# Mutating a nanobody against a Tsuneonella attachment protein

The target was an attachment protein from Tsuneonella, or possibly one domain of it: MKIPANAHVAVVDGERFVLMRNAGTVADAKLAHVDDPSLDGEDESGAHGHNDPRSDDYRTQEKLDHAASVASWLNRAVLQHRIESLIIVADPDTMGELRRHYHTALQDVLVGELAKQLTGMPGPDILKAIEAA

The starting nanobody, numbered sequentially rather than by an antibody scheme, was: QVQLQESGGGSVQAGGSLRLSCVASGSISSIFAMDWYRQAPGKQRELVAGINRIGFTLYGDFVKGRFTISRDNAKNTVYLQMDSLKPEDTAVYYCAAIARGSSGYTVTYWGHGTQVTVSS

This is the structural model for those sequences.
Amino acid sequence: MKIPANAHVAVVDGERFVLMRNAGTVADAKLAHVDDPSLDGEDESGAHGHNDPRSDDYRTQEKLDHAASVASWLNRAVLQHRIESLIIVADPDTMGELRRHYHTALQDVLVGELAKQLTGMPGPDILKAIEAA
Amino acid sequence: QVQLQESGGGSVQAGGSLRLSCVASGSISSIFAMDWYRQAPGKQRELVAGINRIGFTLYGDFVKGRFTISRDNAKNTVYLQMDSLKPEDTAVYYCAAIARGSSGYTVTYWGHGTQVTVSS
Repeated sequence: MKIPANAHVAVVDGERFVLMRNAGTVADAKLAHVDDPSLDGEDESGAHGHNDPRSDDYRTQEKLDHAASVASWLNRAVLQHRIESLIIVADPDTMGELRRHYHTALQDVLVGELAKQLTGMPGPDILKAIEAA
Repeated sequence: QVQLQESGGGSVQAGGSLRLSCVASGSISSIFAMDWYRQAPGKQRELVAGINRIGFTLYGDFVKGRFTISRDNAKNTVYLQMDSLKPEDTAVYYCAAIARGSSGYTVTYWGHGTQVTVSS
């Protein structure tokens, strides 16, 4: 798929969130990192959770909480008009969870989804994967 | 506000095919995505496939091209065509509708599930 000029690309997995932007054109896209998004307001449900860090249930809940925090951050960015066109790249389980937390405003600016885990890859490889999809 | 009814489950032999259907009713204009999940006994529910209102599809990694999701908007129905079925695909399959809630945030509605059994 093509990436619109100035579109944001959110790359997410169960633990990480990286935000990029197409700083090039549609025909010659170039993904640049956006400065580190803060999940402080979204991810701090606190140590008041009743989870044991060593349990499988805790790890599952932590990934669900991460996806919810990322969605909350993206919702806020869209509502504040900091993101006006958005592509989301995430593994299928993370993508499924993200979808369940969208605000309608985020849905309206969503121009693409790619269900692959690409966190940790360089921008050029992520770009290649999106454009091949 | 949204009701979902799955159908098309059943028993098949390995290598066989099934087509699941999910019919949505109620406040269907609020739906922006329809997904299929599955859950085998003793396992966590996992995403199988999804389709959103702009036509983007997603598939769980285990699908590996064997399943195809499609939508018929005139019938408010989402289909899951499952080919090359394996015993590992045995599970209850659930339809989910991701819909707009009253606050502008999403709410998820779930169907009752349909059993798929694949024998070797």

Every structure and outcome here was computed, and none was tested experimentally.

## 1. G104S

The first mutation, G104S, fell in the binder's CDR3, where glycine's backbone hydrogen-bonded to target T104. Predicted binding was far weaker. The nanobody could no longer be placed reliably, perhaps because this close backbone approach needed glycine's small size or flexibility.

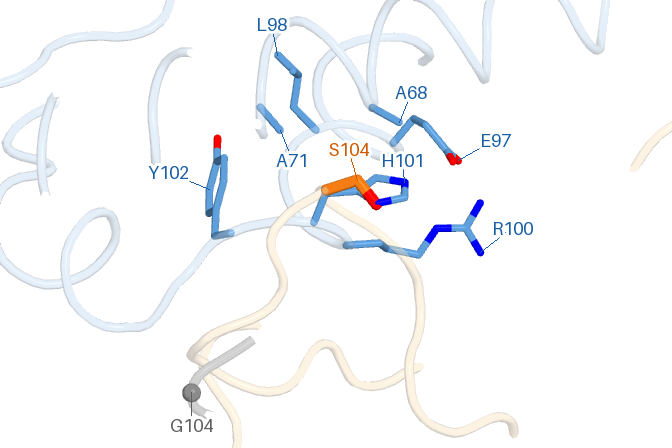
G104S is overlaid on the earlier design's pose near target R100, H101 and Y102, with old side chains gray, new ones orange and target residues blue in all close-ups. Dashes in these pictures mark polar contacts in a single prediction; a bond that most other predictions lack is treated as absent in the text.

## 2. F32L

Over in CDR1, F32L replaced a ring that rested against target Y102 and Q107. This variant was a poorer predicted binder. Its position on the target became uncertain, possibly because branched leucine could not reproduce the ring's broad, flat contact.

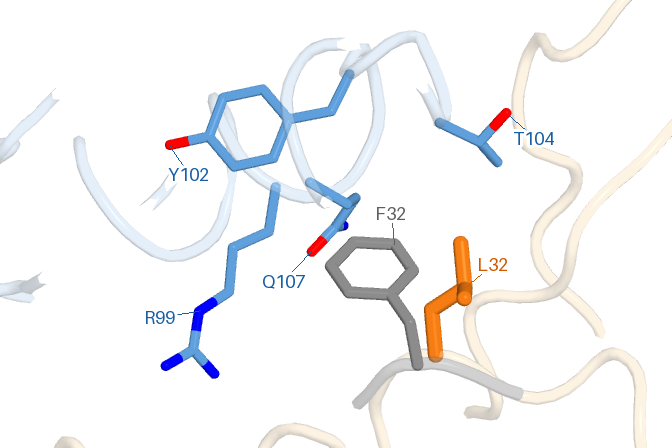
F32L is shown with target R99, Y102, T104 and Q107.

## 3. T106E

T106E changed a CDR3 threonine that lay against target Y102 and hydrogen-bonded to the target backbone at R100 and Y102. The modelled interface deteriorated sharply. No dependable arrangement emerged; a long, charged glutamate probably suited this snug site beside backbone carbonyls poorly.

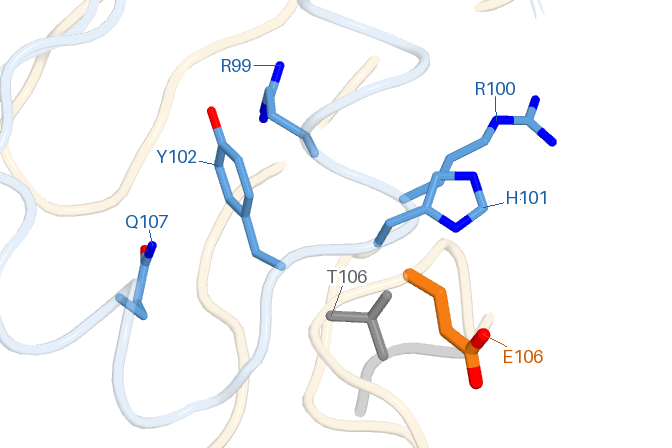
T106E appears beside target R100, H101 and Y102.

## 4. F56Y

In CDR2, F56Y added a hydroxyl to a ring touching target M1, G112 and E113. The mutation was predicted to be neutral and was not kept. Tyrosine preserved those contacts and added a backbone hydrogen bond with target R99, while binder F32 reached target T104. So extra contacts did not guarantee a gain.

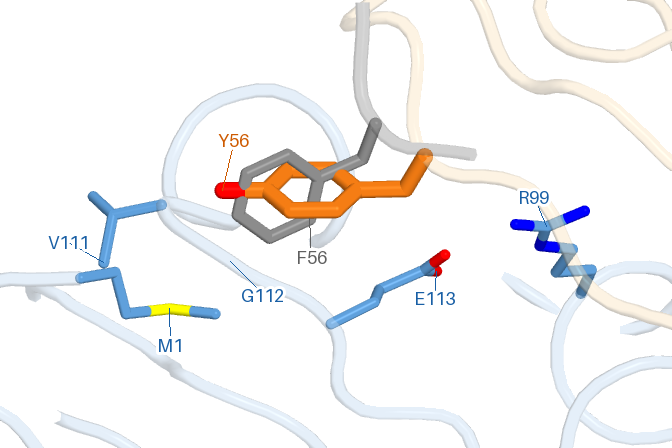
F56Y is shown among target M1, R99, G112 and E113.

## 5. R100T

R100T shortened the binder's own R100, a CDR3 residue that only grazed target T104. Predicted binding was much stronger, making this the best design so far. Threonine hydrogen-bonded to target Q107, although binder G104 lost part of its bonding to target T104. A compact polar group probably served better than a flexible, largely idle charge.

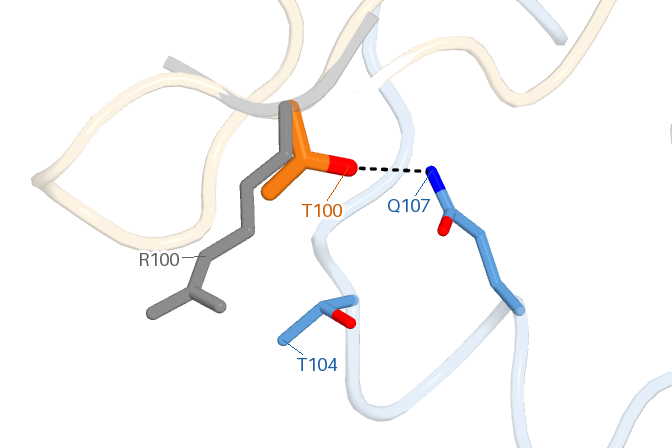
Binder R100T appears with target T104 and Q107.

## 6. L58R/Y59H/T106L

With binder T100 carried forward, next came L58R/Y59H/T106L. In CDR2, L58 had contacted target M95 and R99, and Y59 had brushed target P92; CDR3's T106 had bonded to the target backbone from R100 to Y102.

By the model, this variant was far less likely to bind. It found no convincing placement. Arginine may have repelled target R99, and leucine lacked threonine's hydroxyl, but no single mutation could be blamed.

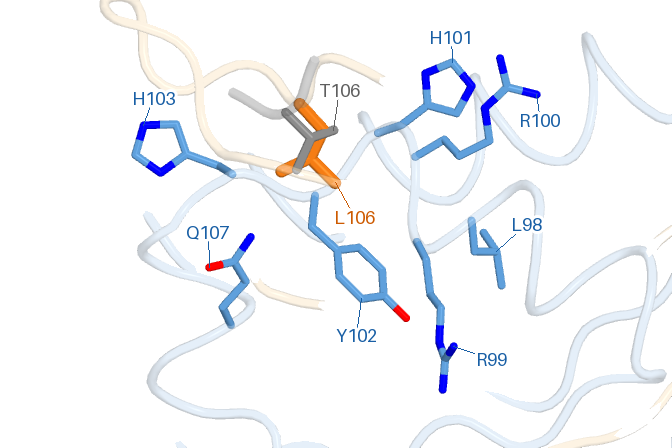
T106L is overlaid on the earlier design's pose near target R100, H101 and Y102.

## 7. G50Q

G50Q gave a side chain to a CDR2 glycine in faint contact with target R99. It was predicted to be strongly deleterious. The complex could not be modelled with confidence, and glutamine may have crowded the space that the arginine occupied.

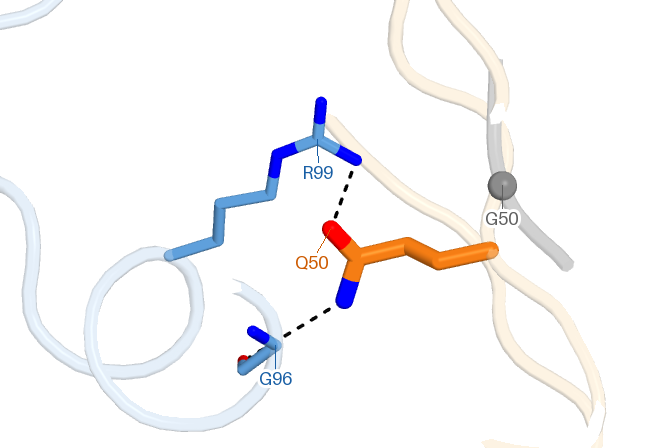
G50Q is shown beside target G96 and R99.

## 8. I51V

One position along, I51V trimmed a binder residue that also skimmed target R99. Predicted binding was essentially unchanged, and isoleucine stayed. Valine made the same marginal contact, suggesting that the missing carbon had contributed little.

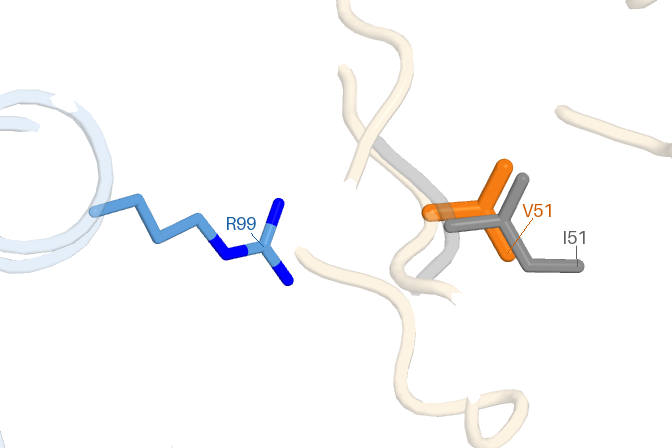
I51V appears with target R99.

## 9. D35R/I54V/G104A

D35R/I54V/G104A spanned all three CDRs. Binder D35 had formed a salt bridge with target R99, I54 had touched target L110, and G104 had paired backbones with target T104.

The result was a much poorer predicted binder, with no trustworthy binding geometry. Reversing the charge facing target R99 was a plausible cause, as was losing the glycine again, but their effects could not be separated.

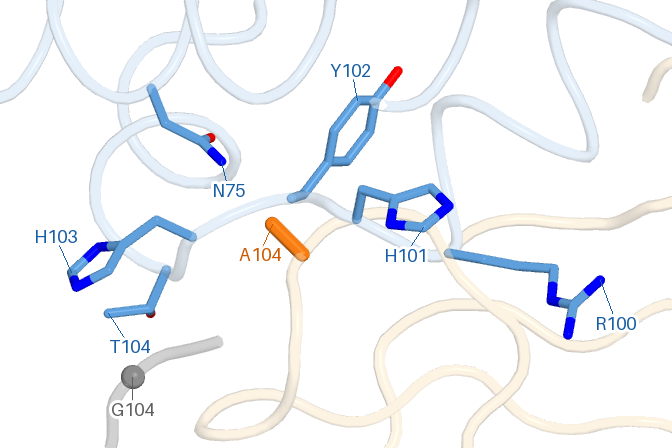
G104A is overlaid on the earlier design's pose near target Y102, H103 and T104.

## 10. A33L

A33L enlarged a CDR1 alanine nestled against target R99. The modelled interface deteriorated severely, leaving the nanobody's placement unresolved. As at binder position 50, added bulk probably left too little room for that arginine.

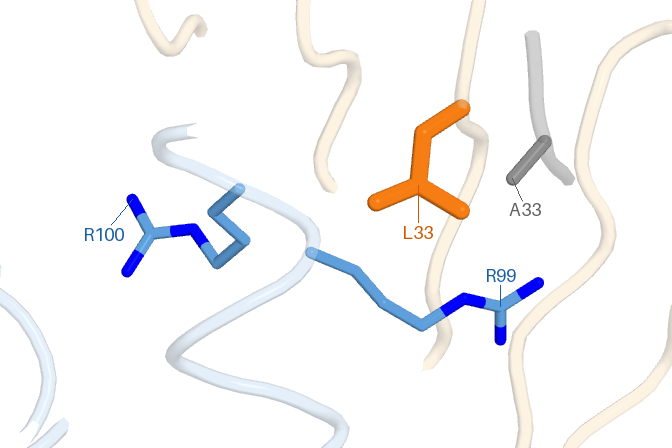
A33L is shown with target R99 and R100.

## 11. F32Y/S103K/Y105W

F32Y/S103K/Y105W enlarged three binder residues. F32 had contacted target Y102, Q107 and L110, while in CDR3, S103 had grazed target H103 and Y105 had leaned on it.

Predicted binding was far weaker. K103 gained a backbone hydrogen bond with target H103, W105 additionally reached target N75, and binder I98 met target R99. However, binder positions 32, 33 and 56 lost target L110, R99 and M1, respectively, and T100 lost its bond to target Q107. Those losses may have outweighed the gains, though the responsible mutation remained unknown.

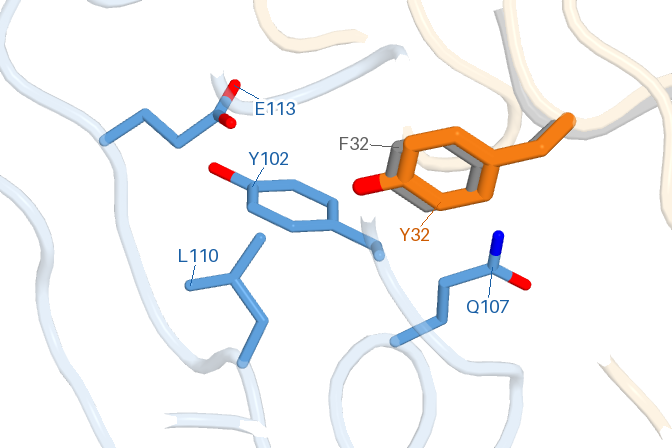
F32Y appears among target Y102, Q107, L110 and E113.

## 12. I98L

I98L moved the branch point of a CDR3 side chain resting on target R100. The modelled interface improved, and this became the best design so far. Leucine touched both target R99 and R100, while binder T106 gained a bond to the former's backbone and contact with the latter.

That closer CDR3 fit apparently offset losses between binder F32 and target Y102, binder A33 and target R99, and binder N52 and target E113.

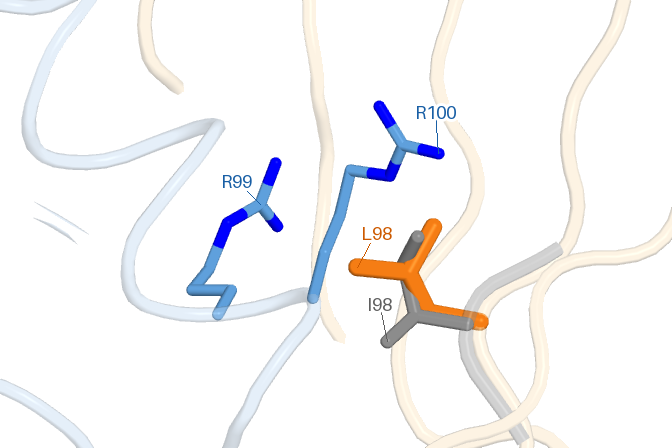
I98L is shown beside target R99 and R100.

## 13. Y105T

On that new background, Y105T removed the CDR3 ring lying against target H103. The variant was much less likely to bind, by the model. Threonine scarcely reached target Y102 and H103. Although binder F32, N52 and F56 gained contacts, these seemingly could not replace the aromatic packing against histidine.

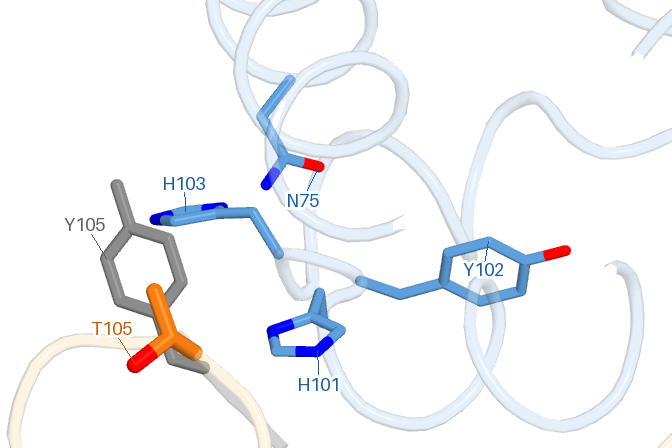
Y105T appears with target N75, Y102 and H103.

## 14. F56D/L58I/L98I

F56D/L58I/L98I combined two CDR2 mutations with a return to isoleucine in CDR3. Beforehand, F56 had touched target E113, L58 target M95, and L98 target R99 and R100.

The combination was predicted to be beneficial and became the best design so far. D56 hydrogen-bonded to the backbone of target E113, despite their like charges. I58 contacted target P92, M95, R99 and A115, I98 retained both arginines, and binder F32 gained target Y102, L110 and E113. The new bond and broader packing probably helped, but this variant isolated neither.

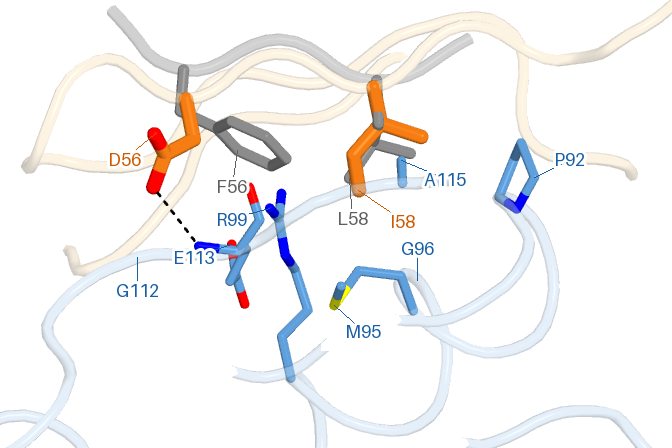
L58I and F56D are shown with target P92, M95, R99, E113 and A115.

## 15. D56Y

D56Y put a ring back where the binder's aspartate had bonded to the backbone of target E113. The modelled interface deteriorated greatly. Tyrosine touched target M1, G112 and E113 and hydrogen-bonded with target R99 and V111. Meanwhile, binder F32 lost target E113, and binder A33 and T106 lost their links to target R99.

Tyrosine had earlier matched phenylalanine, so the likely lesson was that small, polar aspartate let this design settle better than a ring did.

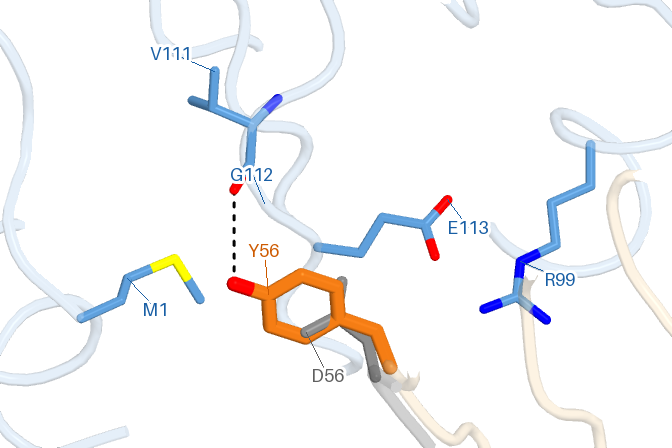
D56Y appears among target M1, R99, V111, G112 and E113.

## 16. T108D

T108D placed a negative charge where a CDR3 threonine had hydrogen-bonded to target R100. Predicted binding was weaker. Aspartate lay against that arginine and formed a salt bridge, but binder T106 lost hydrogen bonds to the target backbone at R99 and Y102. The new attraction may have pulled the loop out of line.

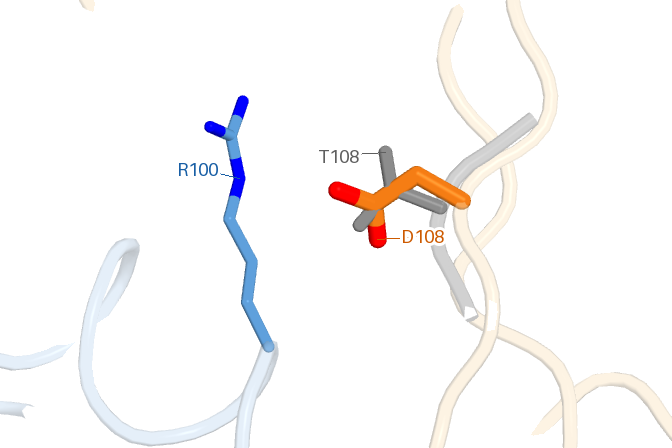
T108D is shown with target R100.

## What the predictions favored

The best design overall came from variant 14. It carried F56D/L58I/R100T and was a far better predicted binder than the start, with a confidently modelled interface.

Its sequence was: QVQLQESGGGSVQAGGSLRLSCVASGSISSIFAMDWYRQAPGKQRELVAGINRIGDTIYGDFVKGRFTISRDNAKNTVYLQMDSLKPEDTAVYYCAAIATGSSGYTVTYWGHGTQVTVSS

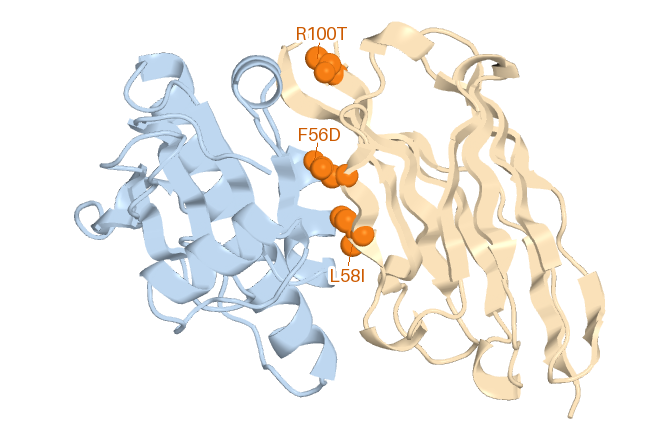
The whole final complex shows the target in pale blue, the binder in pale orange and the side chains changed by F56D/L58I/R100T as orange spheres.

So what did this target want? Around target R99, the predictions favored a salt bridge from binder D35, small residues at binder positions 33 and 50, and branched hydrophobic ones at 58 and 98.

Along target R99 to T104, they favored hydrogen bonds to the backbone from binder T106 and G104, supported by aromatic rings at binder positions 32 and 105. Short polar side chains completed the fit: binder T100 for target Q107, T108 for target R100, and D56 for the backbone of target E113.

The predictions argued against crowding target R99, replacing binder G104 or T106, removing either supporting ring, or swapping binder D56 for tyrosine. Even an inviting salt bridge was disfavored when it came with the loss of hydrogen bonds to the target's backbone.